Mutations in a minibinder against a bacterial DUF4336 domain-containing protein

The target is a DUF4336 domain-containing protein from bacteria.

Target sequence: MSLLQPFGDRIWICNGPRVRMMTIPFATRMTIIELEPGNLWVHSPLEPTSEVQKAVEALGNVKFIVAPNKIHSLGVRPWKAQYPSADVWVSPRFQERHPSIPIGHVIGIDDASQAWGSEIDTLCFGGSSFFDEVIFYHRRSGTLILTDLIQRHDPAEESWFWRFVKRTVGVLGSSGGTAKDLRSTFGDLDAARASVEALLRWDFDRVVIAHGMCITEDAHHTVEKAFDWALKTD

Starting binder sequence: GEGEYFFKLFDILYKLFENKIDSFGSFSEAFKFFLKEFEKFGKKIEKDASEEEKEKFAEKFEKLAEKIYDYFDGNFDFDFEFEEQ

Predicted structure:
Amino acid sequence: MSLLQPFGDRIWICNGPRVRMMTIPFATRMTIIELEPGNLWVHSPLEPTSEVQKAVEALGNVKFIVAPNKIHSLGVRPWKAQYPSADVWVSPRFQERHPSIPIGHVIGIDDASQAWGSEIDTLCFGGSSFFDEVIFYHRRSGTLILTDLIQRHDPAEESWFWRFVKRTVGVLGSSGGTAKDLRSTFGDLDAARASVEALLRWDFDRVVIAHGMCITEDAHHTVEKAFDWALKTD
Amino acid sequence: GEGEYFFKLFDILYKLFENKIDSFGSFSEAFKFFLKEFEKFGKKIEKDASEEEKEKFAEKFEKLAEKIYDYFDGNFDFDFEFEEQ
């Protein structure tokens, strides 16, 4: 019955419908963290349903709506409309892509540590002139929160063709990582490497991703391997 | 048989697309068209093809994908609009 699946202490995930982008099918997911009793931090919200909203409202008050990159905008407007007192925080350059979506703050310009830094560490992953993703570490649960930087599409949910394609671009199953086309946008590999080195200093043992199979075993090594393209510059 | 005819048609379409990469206005137009057409052939491959035919399909897909990426090198206009279903 719970649409909100516990992922750790005070952290839940909610799987959404499959959608298509560039013809490619994507399983989708949003993440919810309870900050201080009763206050919710909602990451990459999907378009709401009444069932999801009831479950969220039973859990607490929506205080933050977080859009971690310009691709993950789908639920921001309808969630802000439903929870008008919620503070919308978006990735750098999100507004260039979505100028009509009302926002309160931009991560990297406004200091996210003032908002949730007692519970969540925040890092803007650098190196791409095209793509900005903000990543997070939820200290209480030991959870690294990524969005598109690592994808691990579930082979059991894919047709033969999409298993083949997703394997080719490096985003299928346990061998998933950063899609080859996304890697090509990283022109500043020193900045990408610095970001990976910084996130590897976090003491996480589990990872939420937006697309596919979250990481719950050997998490630190799995993430390090997935970002090998950024680490191997010498 | 029917698989042989399928791959002949596929080769013709592959060559037509390969020769017309420059007729697409953008990376996203070319790559969406490429993926849509190859998904159609992929459904036939899943249903009917031998392992040899799957390998040939994979080789052509990879070669054409590389050509699209090479042609648009540095000019990738990813279309981020999600479509449900």

All structures and binding outcomes here are computed predictions, not measurements.

Round 1. The starting binder, the first incumbent, receives Phe57→Val and Glu81→Arg. Phe57, in helix 3, rests against the target's Trp160 and Phe161, while the loop residue Glu81 only grazes target Arg20, Met21 and Arg97. Predicted binding is much weaker, and neither mutation is kept. Val57 retains Trp160 but no longer reaches Phe161, and Arg81 puts a positive charge beside Arg97. Lost aromatic contact and charge repulsion could both contribute.

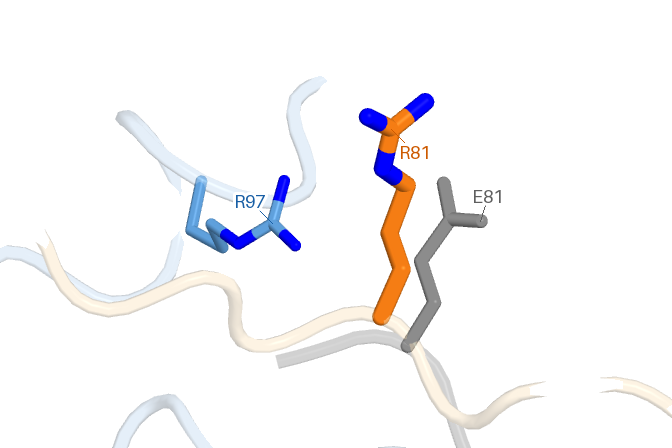
Glu81→Arg beside target Arg97, with the old side chain in gray, the new one in orange and target residues in blue. The close-ups each come from a single predicted structure, whose polar contacts are dashed; a bond that most other predictions lack is treated as absent in the text.

Round 2. The mutations are Phe38→Gly in binder helix 2 and Tyr69→Trp in helix 3. Phe38 lies against target Phe161, and Tyr69 has marginal contact with target Asp181. The variant scores above the incumbent and replaces it. Gly38 only brushes Phe161 and Trp69 has no stable target contact, so the mutated sites do not explain the gain directly. Elsewhere, binder Glu83 gains a hydrogen bond to the backbone of target Thr23. Removing the ring at 38 may let the binder settle differently, but the two mutations cannot be separated.

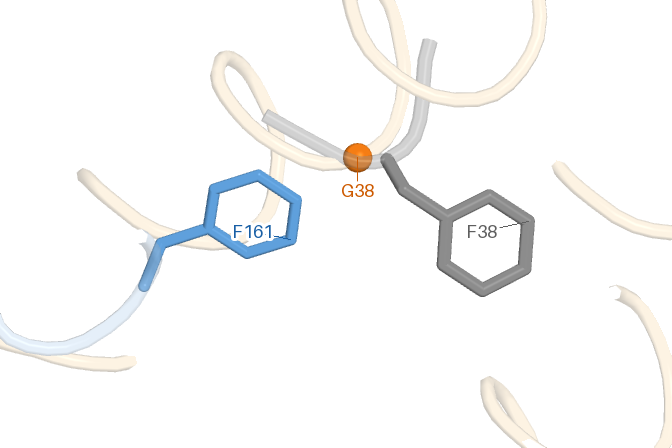
Phe38→Gly, shown with target Phe161.

Round 3. This round combines Leu35→Trp, Glu39→Gly and Lys54→Asn. In helix 2, Leu35 touches target Thr23, Ile24 and Trp162, and Glu39 forms a salt bridge with target Arg20, hydrogen-bonds to Trp162 and lies against Phe161. Lys54, in helix 3, meets target Trp160. Predicted binding is sharply reduced, and the incumbent stays. The variant cannot be placed reliably on the target, so its contacts are unknown. Glycine cannot supply the polar interactions of Glu39, and tryptophan may be too bulky at 35.

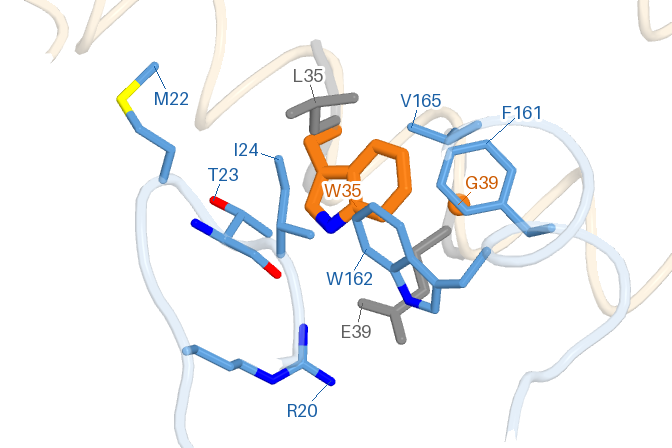
Leu35→Trp and Glu39→Gly overlaid on the earlier design's pose, with target Arg20, Met22, Thr23, Ile24, Phe161, Trp162 and Val165.

Round 4. Leu35→Phe is paired with two loop mutations, Phe80→Leu and Phe82→Ile. Leu35 again starts against target Thr23, Ile24 and Trp162; both phenylalanines touch target Met21 and Ile71, and Phe82 also reaches Val19. The modelled interface improves, and this variant becomes the incumbent. Phe35 now sits among target Phe161, Trp162 and Val165, a hydrophobic cluster well suited to an aromatic ring. Leu80 meets Met21 and Arg97, and Ile82 keeps Val19. Binder Phe31 gains target Ile24, and Glu83 adds a hydrogen bond to the backbone of target Met22. Smaller loop residues may let the loop lie closer, although no one mutation can be credited.

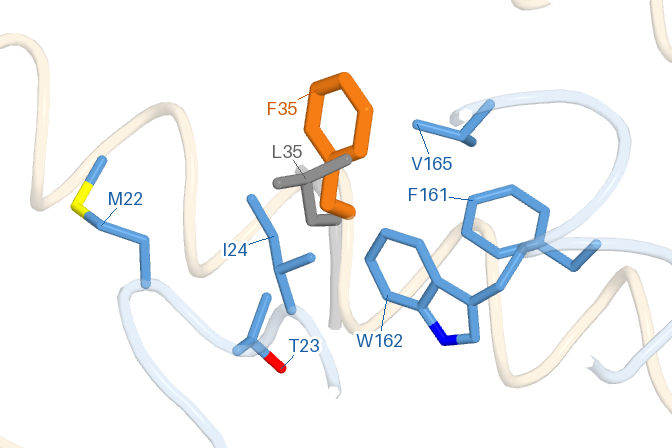
Leu35→Phe among target Met22, Thr23, Ile24, Phe161, Trp162 and Val165.

Round 5. Glu81→Met and Glu83→Gln remove two charges from the binder's loop. In the incumbent, Glu81 forms a salt bridge with target Arg97. Glu83 lies along target Arg20, pairs with it backbone to backbone, and hydrogen-bonds to the backbone of Met22 and Thr23. The variant scores far below the incumbent and is dropped. The binder shifts, leaving Met81 against Met22 and Gln83 against Arg97. The salt bridge and those hydrogen bonds disappear, which suggests that they help hold the loop in register.

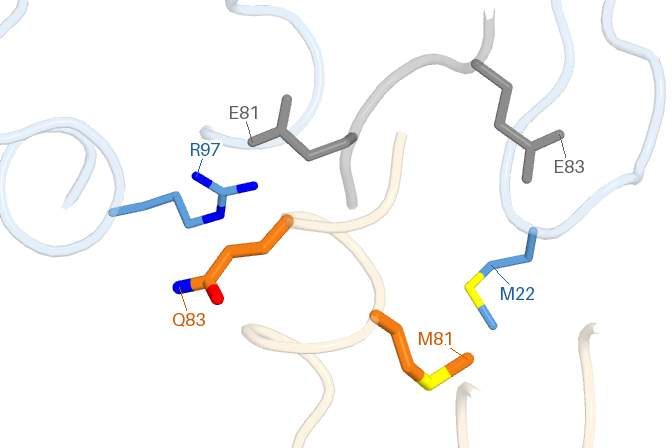
Glu83→Gln and Glu81→Met with target Met22 and Arg97, the old binder overlaid on the new pose.

Round 6. The binder takes Gly38→Ser, Asp79→Pro and Glu83→Ala. Gly38 is just within reach of target Phe161, Asp79 skims target Met21 and Met22, and Glu83 makes the hydrogen bonds described above. The combination is computed to be strongly unfavorable and is discarded. Ser38 and Pro79 make fuller contact with the same neighbors, but binder Phe35 loses Phe161. Ala83 keeps the backbone pairing with target Arg20 while losing the bonds to Met22 and Thr23, which require a polar side chain. The added contacts apparently do not compensate.

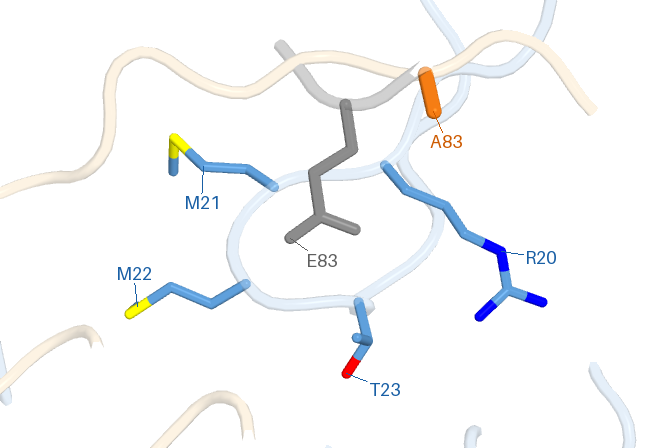
Glu83→Ala with target Arg20, Met21, Met22 and Thr23.

Round 7. Phe31→His changes a helix 2 residue that touches target Met22 and Ile24, and Glu62→Asn changes a helix 3 residue beside target Phe164. Predicted binding is essentially unchanged, so the incumbent is retained. His31 preserves both contacts and adds a hydrogen bond to the Met22 backbone, while Asn62 only grazes Phe164 and Thr168. A polar ring of similar size seems acceptable at 31, though a gain at one site could mask a loss at the other.

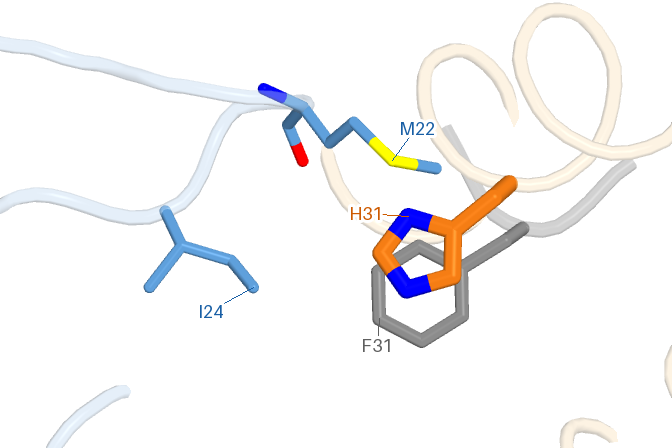
Phe31→His with target Met22 and Ile24.

Round 8. The mutations are Phe31→Tyr, Phe61→Val and Leu80→Tyr. Phe31 covers target Met22 and Ile24, Phe61 in helix 3 bridges target Phe161 and Phe164, and Leu80 touches target Met21 and Arg97. The modelled interface deteriorates markedly, and the variant is set aside. Tyr31 loses Ile24 and Val61 loses Phe161. Tyr80 gives up Arg97 but reaches target Lys70, Ile71 and Phe130. That wider reach probably cannot offset the thinner hydrophobic contact of the helices.

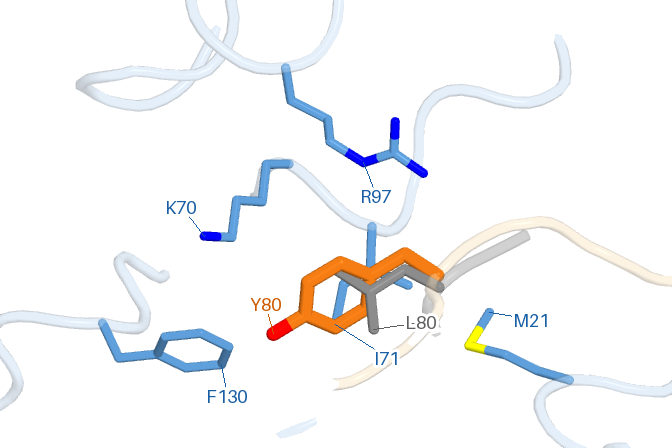
Leu80→Tyr with target Met21, Lys70, Ile71, Arg97 and Phe130.

Round 9. Gly38→Phe and Ile82→Phe restore two of the binder's starting residues. Gly38 has little contact with target Phe161, and Ile82 rests on target Val19. Predicted binding is much weaker than for the incumbent, which remains. Both rings recover their original partners, Phe161 for Phe38 and Val19, Met21 and Ile71 for Phe82. However, binder Leu80 loses target Arg97, and Glu83 loses its bond to the backbone of target Met22. Extra bulk may disturb the loop, or crowd Phe35, one helical turn from position 38.

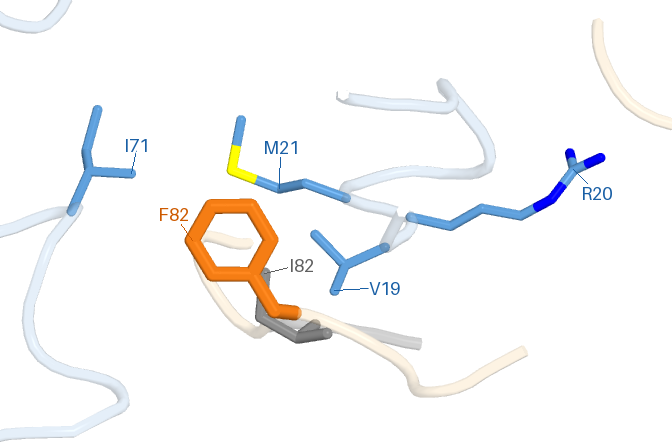
Ile82→Phe with target Val19, Arg20, Met21 and Ile71.

Round 10. The same binder positions, near target Phe161 and Val19 respectively, receive Gly38→Pro and Ile82→Val. This pair scores far below the incumbent and is not adopted. No dependable binding pose emerges. Proline lacks a backbone amide hydrogen and tends to disrupt helices, making it a likelier cause than the modest shortening at 82, though neither is tested alone.

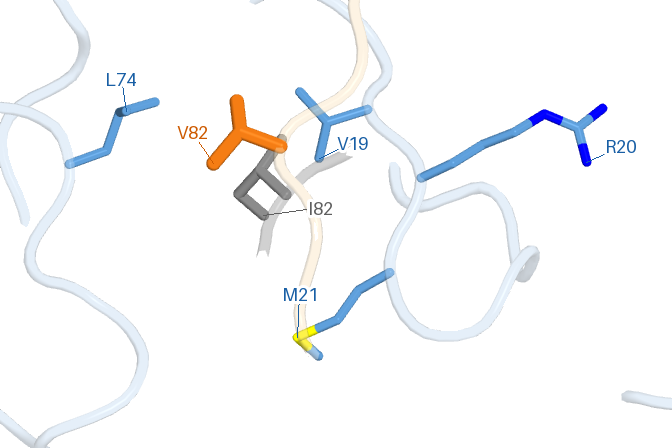
Ile82→Val overlaid on the earlier design's pose, with target Val19, Arg20, Met21 and Leu74.

Round 11. This variant carries Lys32→Glu, Glu62→Val and Leu80→Tyr. Lys32 in helix 2 touches target Met22, Glu62 touches target Phe164, and Leu80 lies against target Met21 and Arg97. Predicted binding is greatly reduced, leaving the incumbent in place. The pose shifts: Glu32 stays on Met22, Val62 moves to target Thr168 and Val169, and Tyr80 makes only glancing contact. Binder Phe35 loses target Val165, Phe61 loses Phe164, and the Glu81 salt bridge breaks. Together with round 8, this suggests that tyrosine fits poorly at 80, although it has companion mutations both times.

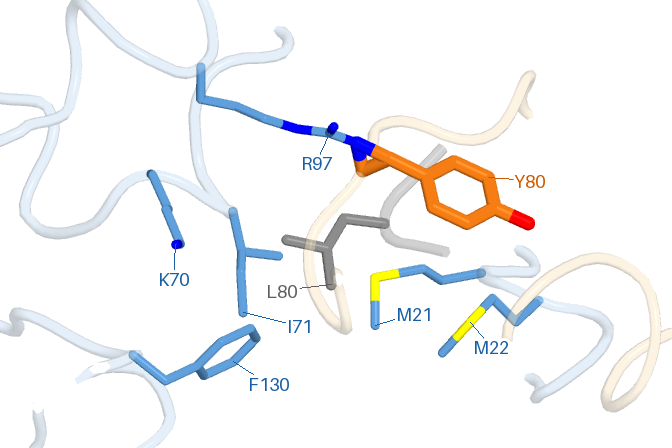
Leu80→Tyr with target Met21, Met22, Lys70, Ile71, Arg97 and Phe130.

Round 12. Phe57→Val is combined with Asp79→Trp. Phe57 now contacts only target Trp160, and Asp79 sits at the fringe of target Met21 and Met22. The pair is computed to be unfavorable and is not carried forward. Val57 still touches Trp160, and Trp79 settles against Met22. Meanwhile binder Phe31 loses Met22 and Ile24, and Leu80 loses target Arg97. The new ring may compete with Phe31 for Met22 instead of extending the interface.

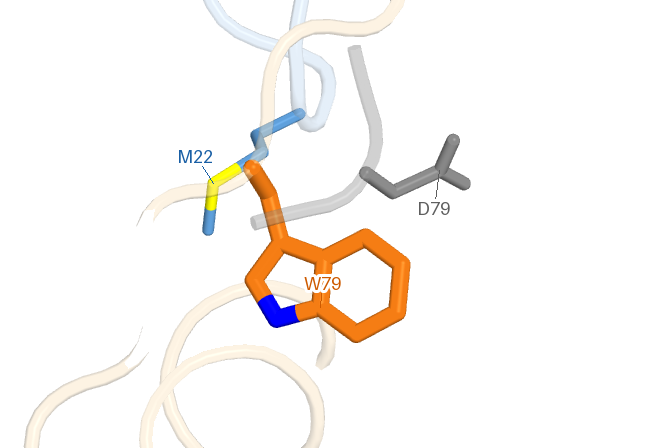
Asp79→Trp with target Met22.

Round 13. Lys36→His alters a helix 2 residue that lightly touches target Thr23, and Phe61→Trp enlarges the ring against target Phe161 and Phe164. The variant scores below the incumbent, which stands. Both new residues keep the partners of the old ones, so the contacts do not explain the decline.

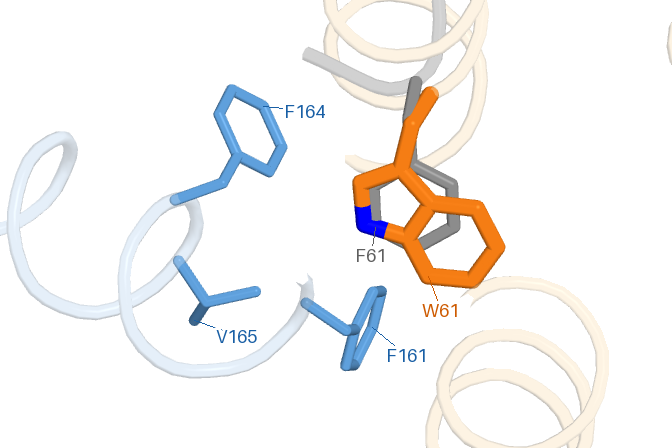
Phe61→Trp with target Phe161, Phe164 and Val165.

Round 14. The mutations are Glu39→His and Phe61→Tyr. Glu39 holds the salt bridge to target Arg20 and the hydrogen bond to Trp162, and Phe61 spans target Phe161 and Phe164. Predicted binding is weaker, and the incumbent is kept. Tyr61 retains both partners. His39 still lies against Phe161 and Trp162 but makes neither polar interaction, and binder Phe31 and Phe35 lose contacts as well. As in round 3, the missing carboxylate is a plausible cause.

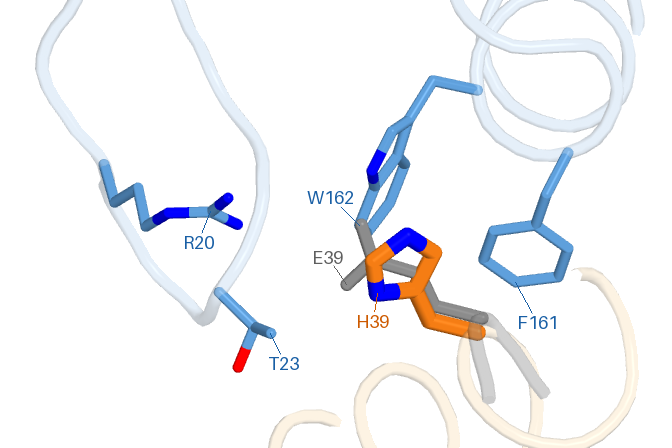
Glu39→His with target Arg20, Thr23, Phe161 and Trp162.

Round 15. Ile45→Phe and Ala58→Leu enlarge binder residues that touch target Trp160 and Phe164, respectively. The modelled interface deteriorates, and both mutations are dropped. Phe45 stays on Trp160, and Leu58 reaches both Trp160 and Phe164, but binder Phe61 loses Phe164. A small residue at 58 may leave Phe164 room to meet Phe61.

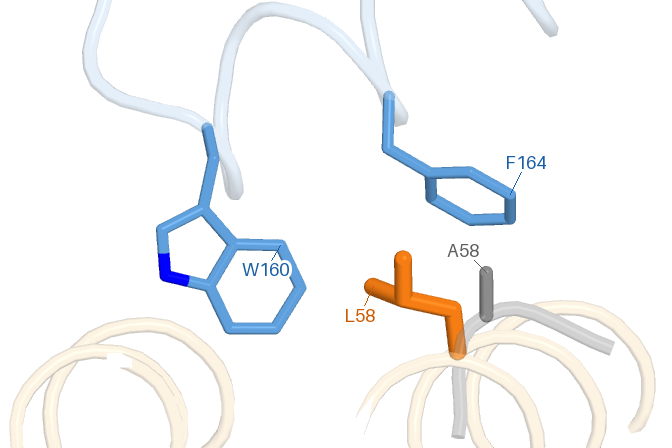
Ala58→Leu with target Trp160 and Phe164.

Round 16. The binder receives Phe31→Met, Glu62→Trp and Glu81→Phe. The original residues contact target Met22 and Ile24, target Phe164, and target Arg97, in that order. Predicted binding is reduced, and the incumbent is unchanged. In a shifted pose, Trp62 spreads across target Phe164, Val165 and Thr168, and Phe81 meets Met22 and Asp181. Met31 scarcely reaches Met22, the Arg97 salt bridge is gone, and binder Leu80 loses both its partners. These losses appear to outweigh the added hydrophobic surface.

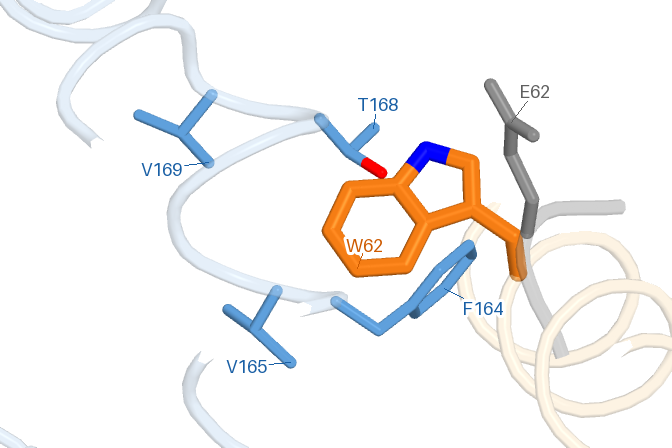
Glu62→Trp with target Phe164, Val165, Thr168 and Val169.

Round 17. This round makes Phe27→Ser, Gly42→Tyr and Glu83→Asp. In helix 2, Phe27 grazes target Met22 and Gly42 grazes target Trp160 and Phe161; Glu83 hydrogen-bonds to target Arg20, Met22 and Thr23. The combination is computed to be highly unfavorable and is rejected. Asp83 preserves those bonds, Ser27 has no lasting target contact, and Tyr42 presses against Trp160 and Phe161. Binder Phe35 loses Phe161, and Phe31 loses target Met22 and Ile24. Tyr42 may push helix 2 out of position, though the shorter acid at 83 could also pull the loop askew.

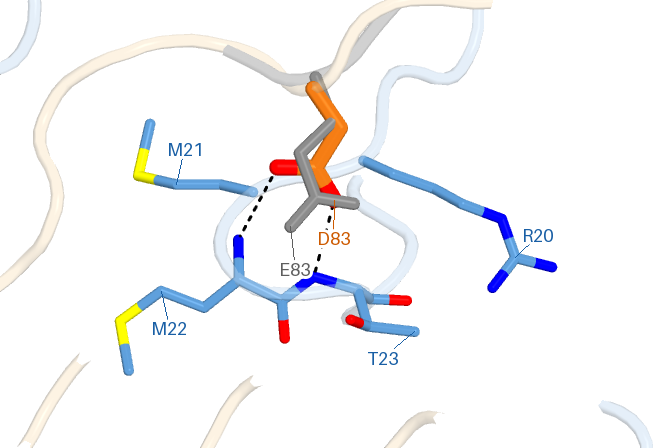
Glu83→Asp with target Arg20, Met21, Met22 and Thr23.

Round 18. Phe57→Asp and Phe61→Arg place charges in binder helix 3, where Phe57 touches target Trp160 and Phe61 touches Phe161 and Phe164. The variant scores far below the incumbent and is discarded. Its placement on the target is too uncertain to assign contacts. Burying charges against this aromatic surface is probably costly, and the loss of both rings may also destabilize the binder's fold.

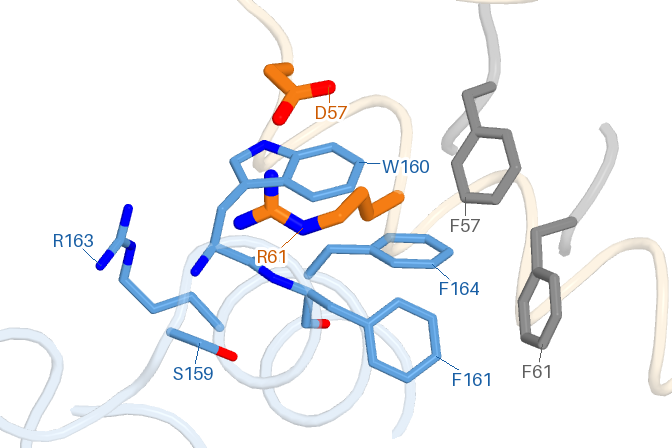
Phe61→Arg and Phe57→Asp overlaid on the earlier design's pose, with target Ser159, Trp160, Phe161, Arg163 and Phe164.

The best design overall is the round 4 variant, which carries Leu35→Phe, Phe38→Gly, Tyr69→Trp, Phe80→Leu and Phe82→Ile. Its predicted binding is stronger than that of the starting binder, and its interface is modelled with confidence.

Final binder sequence: GEGEYFFKLFDILYKLFENKIDSFGSFSEAFKFFFKEGEKFGKKIEKDASEEEKEKFAEKFEKLAEKIWDYFDGNFDFDLEIEEQ

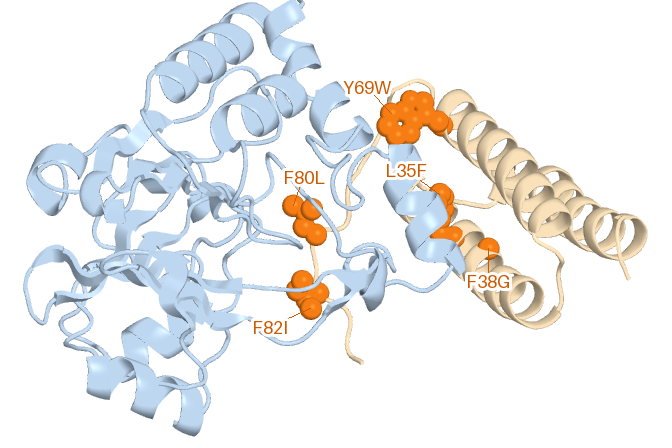
The final complex, with the target in pale blue, the binder in pale orange and the side chains that differ from the start as orange spheres.

Because every round changes several residues, the preferences of single positions are inferences. Against the target's hydrophobic helix (Trp160, Phe161, Trp162, Phe164 and Val165), the predictions favor phenylalanine at binder positions 35, 57 and 61, with Ile45, Glu46 and Lys54 surrounding Trp160. They also favor leaving room nearby, with glycine at 38 and 42 and alanine at 58.

Along the target's Val19 to Ile24 stretch, they favor a phenylalanine or histidine ring at binder position 31 and medium-sized aliphatic residues, Leu80 and Ile82, in the loop. Binder glutamates supply the polar anchors: Glu39 to target Arg20 and Trp162, Glu81 to Arg97, and Glu83 to the backbone of Arg20, Met22 and Thr23.

The predictions argue against replacing these glutamates, placing a positive charge near target Arg97, putting charges on the aromatic patch, or introducing proline into binder helix 2. They also discourage adding bulk simply to touch more of the target, since a larger side chain here often gains its contacts while its neighbors lose theirs.